# Designing a minibinder for a CXXC motif containing zinc binding protein

The target is a metazoan CXXC motif containing zinc binding protein: MSNSQKIALQIKANLENVTELTPDGEDFRWYLKFRCTNCGEESDKWIYLSQDITVPMKGSRGQANLVTKCKMCSRDSSLVLFSDILPDTISKYTIEDSNKFKSIVTFDCRGISIIDFSPRNGFKCCGIETNTKFEDVNLEEKEWVDYDERQNQPVGIYDVQYQFVTVK

The starting binder: NMSDAEKTALAERLIVRSRDALERGDLGERMEALRKAEELLASVAGNKGVNQAAVKELAMLASKLRFRVNKALQ

A model of the two together, with the target as the first chain:
Amino acid sequence: MSNSQKIALQIKANLENVTELTPDGEDFRWYLKFRCTNCGEESDKWIYLSQDITVPMKGSRGQANLVTKCKMCSRDSSLVLFSDILPDTISKYTIEDSNKFKSIVTFDCRGISIIDFSPRNGFKCCGIETNTKFEDVNLEEKEWVDYDERQNQPVGIYDVQYQFVTVK
Amino acid sequence: NMSDAEKTALAERLIVRSRDALERGDLGERMEALRKAEELLASVAGNKGVNQAAVKELAMLASKLRFRVNKALQ
Repeated sequence: MSNSQKIALQIKANLENVTELTPDGEDFRWYLKFRCTNCGEESDKWIYLSQDITVPMKGSRGQANLVTKCKMCSRDSSLVLFSDILPDTISKYTIEDSNKFKSIVTFDCRGISIIDFSPRNGFKCCGIETNTKFEDVNLEEKEWVDYDERQNQPVGIYDVQYQFVTVK
Repeated sequence: NMSDAEKTALAERLIVRSRDALERGDLGERMEALRKAEELLASVAGNKGVNQAAVKELAMLASKLRFRVNKALQ
């Protein structure tokens, strides 16, 4: 019943003249929607978690980045819904990954599954040849464009897509 | 033998035409116009006497529109 499930978030994007698209820092906010694995109740609002925020898990010695209680199931159980960011699974999305799905983070989920993701601000990337740094990249509109002054050319991230994959 | 100013003006006209055209399924011609605009803007970027802010803005717009047209072709 309280089995944990590792879920990888994969991103696919078309990169132009940039590489190393990465969530920037431990305070990066992952905006997600969840489904209770016991009763199927879905979150109706975006809920965020970040690597630098942890809370104690109920009935356990561990910590998690999010602990929540299902609003439907709470009447007869101590069902603990939580998600934990696996920090050694955060990966860069590089120019070689362009137009392919790649896992960029894995969550260890117990009592919930992840049903949606909203990319927001807080990504970073850099120019391929120039190493020009682009910070606070906002992907909420599934595209981003800027200009690399060191090479006098535009740079961009386009057609941002995501999916979830269960990891063993 | 186009001057840098003439190249910039042509690039702008190609971008405006591609952006404002009715989408009647001729996305290939829109794509070619945007690629030509990007080539022209790249050839003048950084040159002395060129309005760099205008070239930068046009280049960013052309790149964005090209990817939107490319997505529509898929």

All structures and outcomes here come from computer predictions of the interface, not from measurements.

## The central face of helix 3

The first variant is M60→I + F67→Y, both on the binder's third helix. M60 rests on target strand residues V145, D146 and Y147, and F67 lies against target N14, E16 and Y158. The variant scores above the starting design and becomes the template, the best design so far, on which further mutations are made.

I60 keeps the methionine's partners, and binder K64 now touches target V145. Y67 trades target E16 for D159, with which it forms a hydrogen bond. The added hydroxyl or the less flexible isoleucine may help, but their effects cannot be separated here.

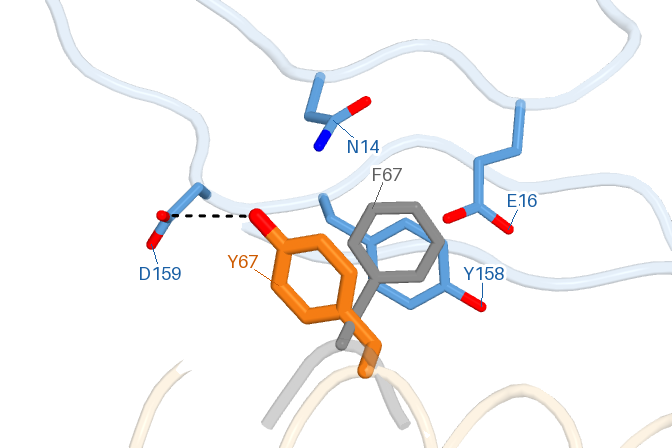
F67→Y beside target N14, E16, Y158 and D159, with the old side chain gray, the new one orange and target residues blue. Dashes in these pictures mark polar contacts in a single prediction; a bond that most other predictions lack is treated as absent in the text.

In A59→G + K71→P, the alanine being replaced touches target Y147 and P154, and the lysine forms a salt bridge with target D159. This pair scores far below the template, and no reliable complex is predicted. Glycine and proline both tend to destabilize helices, so either could disturb helix 3.

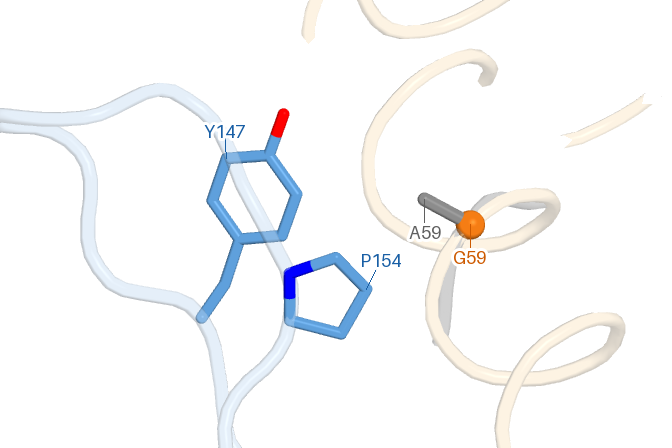
A59→G beside target Y147 and P154.

Y67→N + K71→F changes both binder residues that contact target D159, including the ring lying on target N14 and Y158. The result is about level with the template, which is kept. N67 still touches target Y158 and hydrogen bonds to target E16, F71 leans on D159 without a salt bridge, and binder I60 loses target D146. The new contacts may offset the lost ones.

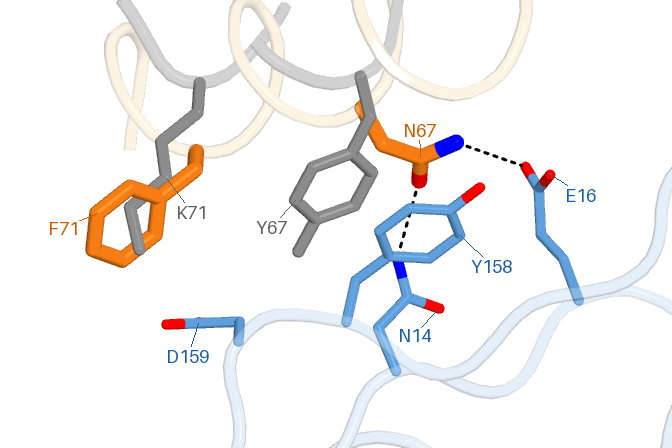
Y67→N + K71→F with target N14, E16, Y158 and D159.

A59→I enlarges the small side chain facing target Y147 and P154. It scores below the template. I59 keeps both partners, but its neighbors shift: binder K56 switches its salt bridge from target E149 to D146, I60 loses target Y147, and binder A45 loses target N152. The extra bulk probably nudges the helix out of its best fit.

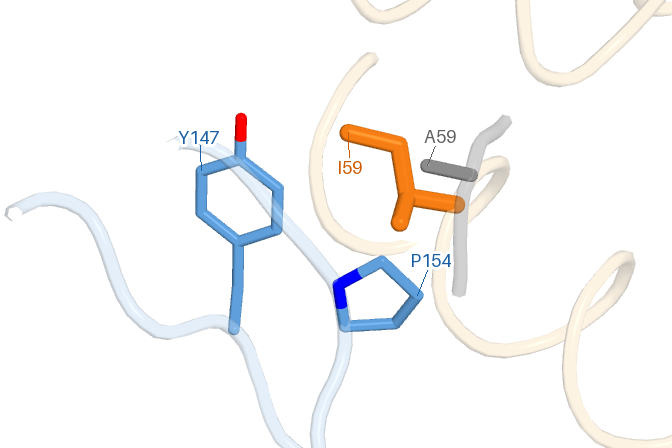
A59→I against target Y147 and P154.

I60→E + Y67→N replaces the isoleucine on target V145, D146 and Y147 and the tyrosine on target N14, Y158 and D159. The variant falls far below the template, with no dependable placement on the target. Since N67 is tolerated alongside F71, suspicion falls on E60, which would bring a negative charge to a partly nonpolar patch beside target D146.

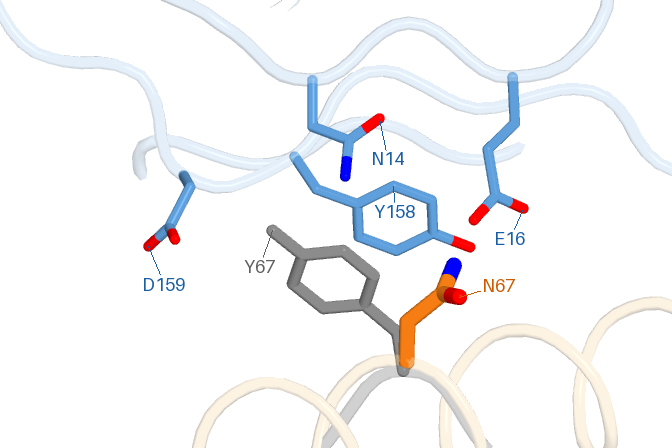
Y67→N near target N14, E16, Y158 and D159, with the variant laid onto the template's pose.

## Along the target from V145 to P154

Next is K56→R + S63→A. K56 lies on target Y147 and pairs with target E149, while S63 touches target P154 and hydrogen bonds to target Y158. Scoring above the template, this variant takes its place.

R56 stays on Y147 and forms salt bridges with both target D146 and E149. A63 keeps the P154 contact without the hydrogen bond. Arginine's broad charged group plausibly suits this acidic stretch, and alanine favors a helix, so either mutation could contribute.

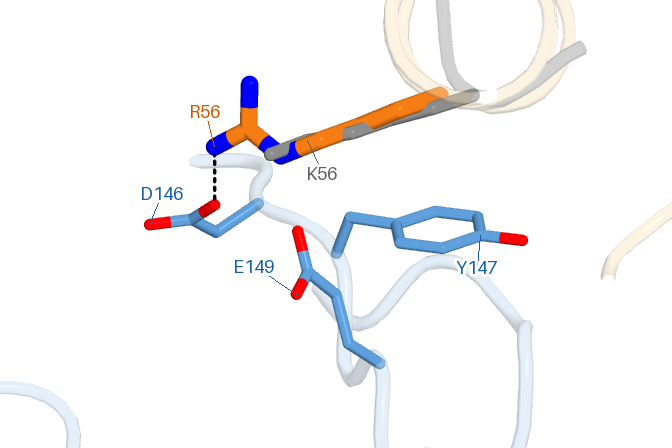
K56→R with target D146, Y147 and E149.

R56→W + K64→W puts tryptophans in place of that arginine and of the lysine touching target V145. It scores far below the template, and the binder's position becomes uncertain. Removing two positive charges near an acidic surface may be responsible, as may the size of the rings.

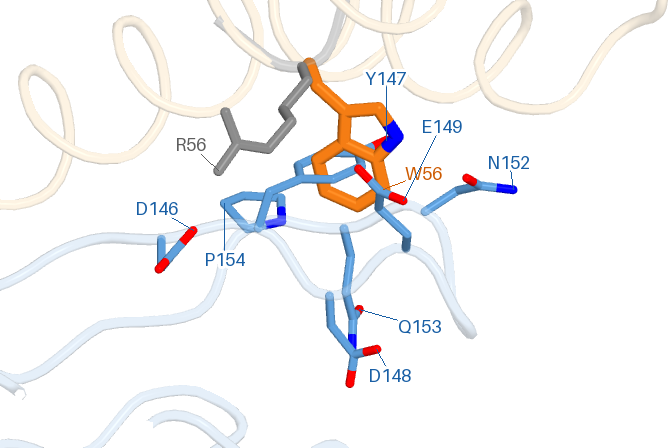
R56→W near target D146, Y147, E149 and P154, with the variant laid onto the template's pose.

R56→I + I60→Y alters two binder residues that share target D146 and Y147. This variant also lands far below the template and yields no trustworthy complex. Isoleucine cannot make arginine's salt bridges, and tyrosine may be too large for position 60.

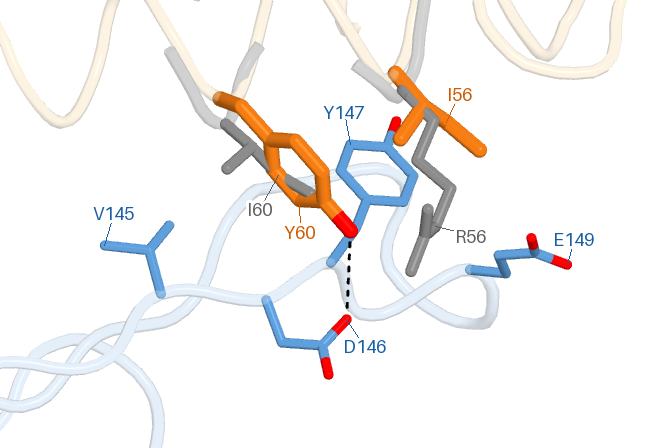
R56→I + I60→Y beside target V145, D146, Y147 and E149.

In A63→Y + R66→E, the original alanine sits against target P154 and the arginine pairs with target E16. The score is far below the template's, with no convincing bound arrangement. A ring at 63 could crowd the proline, and a glutamate at 66 could repel E16.

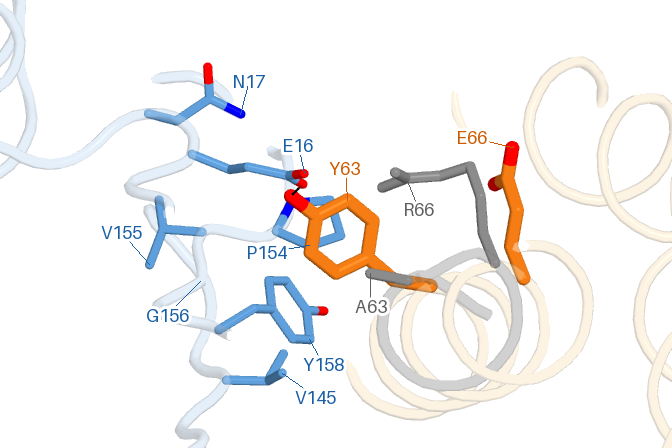
A63→Y + R66→E among target residues including E16, V145, P154 and Y158.

I60→H + K71→R changes the contact with target V145, D146 and Y147 and the salt bridge to target D159. It scores far below the template, and the prediction does not settle on a pose. Arginine preserves the charge at 71, so the more polar ring at 60 is the likelier cause, though it is not tested alone.

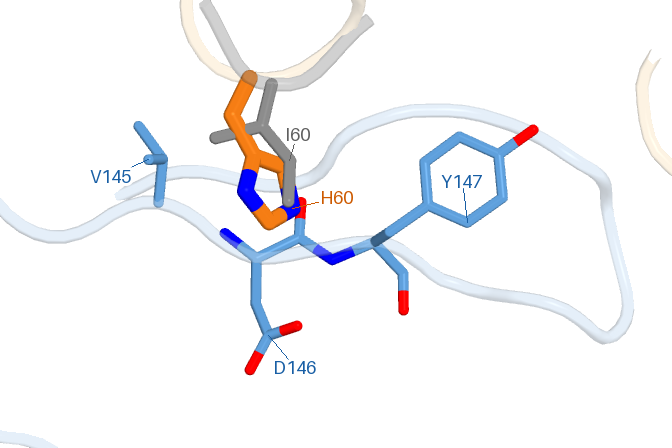
I60→H against target V145, D146 and Y147.

## Around target Y158, and binder helix 2

Y67→R replaces the ring that covers target N14, Y158 and D159. The variant scores far below the template. Yet R67 forms salt bridges with target E16 and D159 and still touches Y158, while binder A59 gains contact with target P154. The N14 contact is gone, and ion pairs made by a long, flexible side chain apparently do not replace the tyrosine's fit.

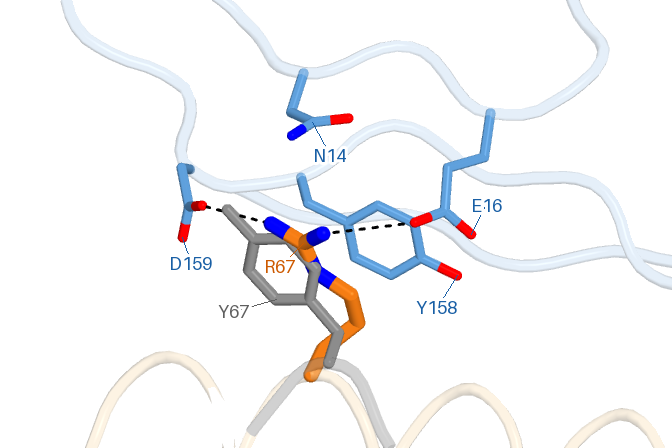
Y67→R with target N14, E16, Y158 and D159.

L40→F lies on binder helix 2, where the leucine has no consistent contact with the target. It scores above the template and is carried forward. F40 has no consistent target contact either, but the interface changes elsewhere. Binder R56 now also rests against target E149, Y67 regains its hydrogen bond to target D159, and R68 pairs with target E143. Binder A45 and R66 lose target N152 and E16, respectively. The phenylalanine may adjust how helix 3 sits, although the contacts do not show how.

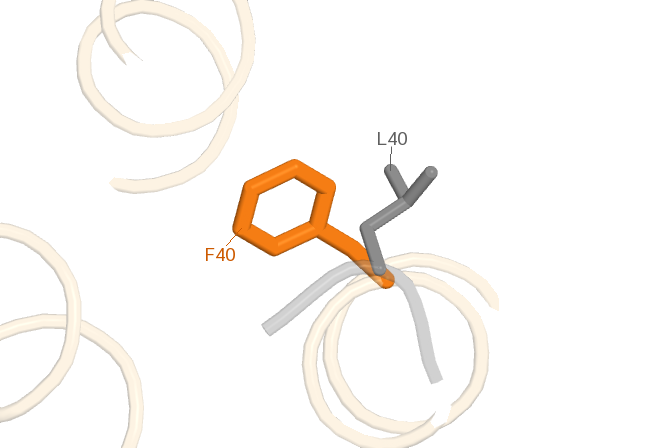
L40→F with the old binder laid onto the new pose and no target residue close enough to draw.

A63→K lengthens the side chain that meets target P154. The result is far below the template. K63 retains that contact and adds a salt bridge to target E16, so the problem is probably size, consistent with the earlier variant containing Y63.

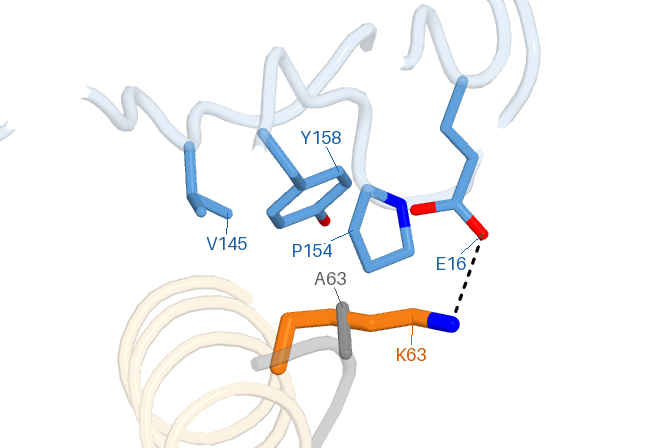
A63→K beside target E16, V145, P154 and Y158.

Y67→V + R68→K replaces the tyrosine on target N14, Y158 and D159 and the arginine paired with target E143. This combination scores far below the template and cannot be placed reliably. Lysine keeps the charge, so the more likely culprit is valine, which is short, cannot hydrogen bond through its side chain and is poorly suited to helices.

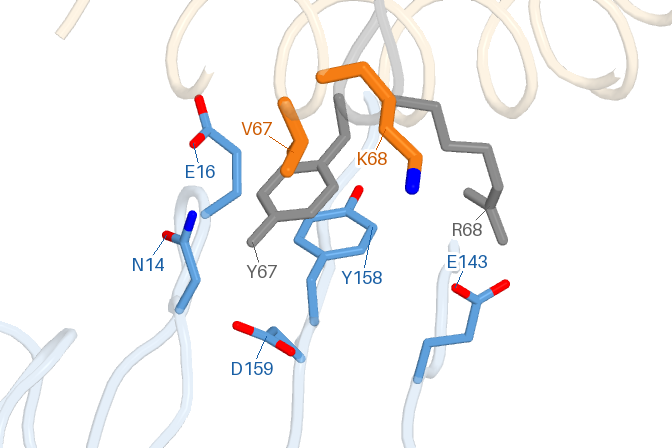
Y67→V + R68→K with target N14, E16, E143, Y158 and D159.

Y67→F + R68→H alters the same two residues, which hydrogen bond to target D159 and pair with target E143. It scores below the template. F67 keeps target N14 and Y158 but loses D159, and H68 touches E143 with a hydrogen bond in place of the salt bridge. Either change in polar contacts could explain the drop.

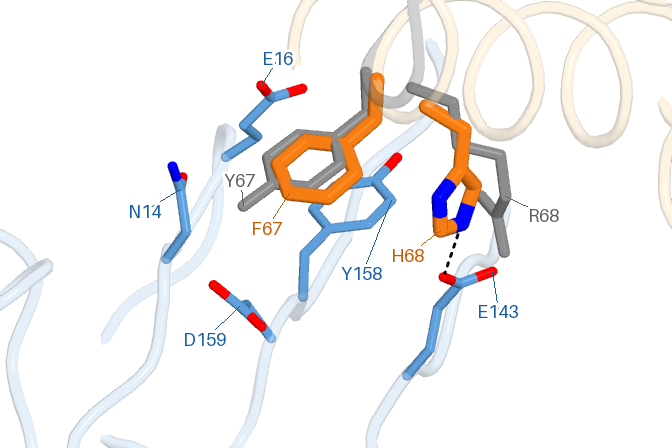
Y67→F + R68→H with target N14, E16, E143, Y158 and D159.

R56→F + Y67→L substitutes nonpolar residues for the arginine on target Y147 and E149 and the tyrosine on target N14, Y158 and D159. It comes out far below the template, without a credible pose. Losing a salt bridge at one end of the interface and a hydrogen bond at the other is a plausible cause.

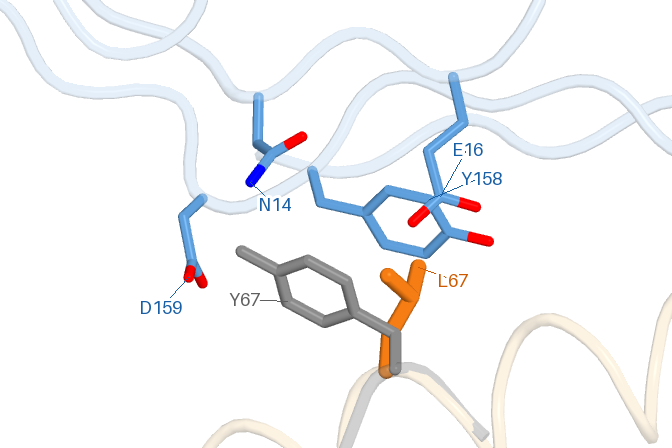
Y67→L near target N14, E16, Y158 and D159, with the variant laid onto the template's pose.

## The whole interface

The best design carries L40→F + K56→R + M60→I + S63→A + F67→Y. It scores far above the start, and its interface is predicted with confidence.

Its sequence: NMSDAEKTALAERLIVRSRDALERGDLGERMEALRKAEEFLASVAGNKGVNQAAVRELAILAAKLRYRVNKALQ

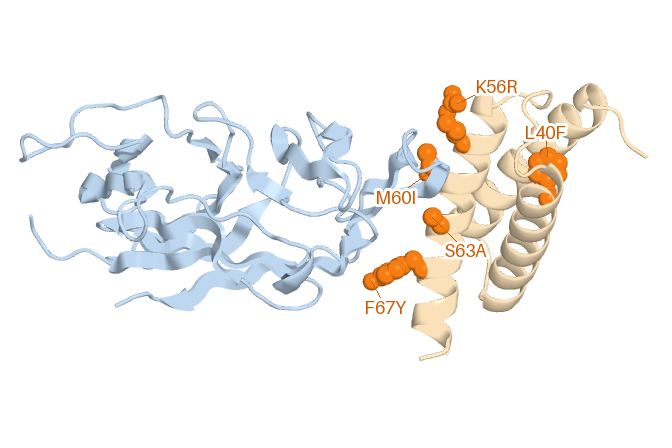
The final complex, with the target pale blue, the binder pale orange and side chains that differ from the start as orange spheres.

The predictions favor a binder helix with a compact nonpolar center and positive charges around it. At the center, I60 covers target V145, D146 and Y147, while alanines at 59 and 63 fit against target Y147 and P154, and K64 touches target V145. Binder R56, R68 and K71 pair with target E149, E143 and D159, respectively. Tyrosine at 67 combines packing on target N14 and Y158 with a hydrogen bond to D159, although N67 together with F71 does about as well in an earlier template. Away from the interface, phenylalanine is favored over leucine at binder position 40.

The predictions disfavor larger side chains at binder positions 59 and 63 and arginine at 67, even when new salt bridges form. Paired mutations also argue, less directly, against charged or aromatic residues at 60, nonpolar residues at 56, valine or leucine at 67, and glycine or proline within helix 3.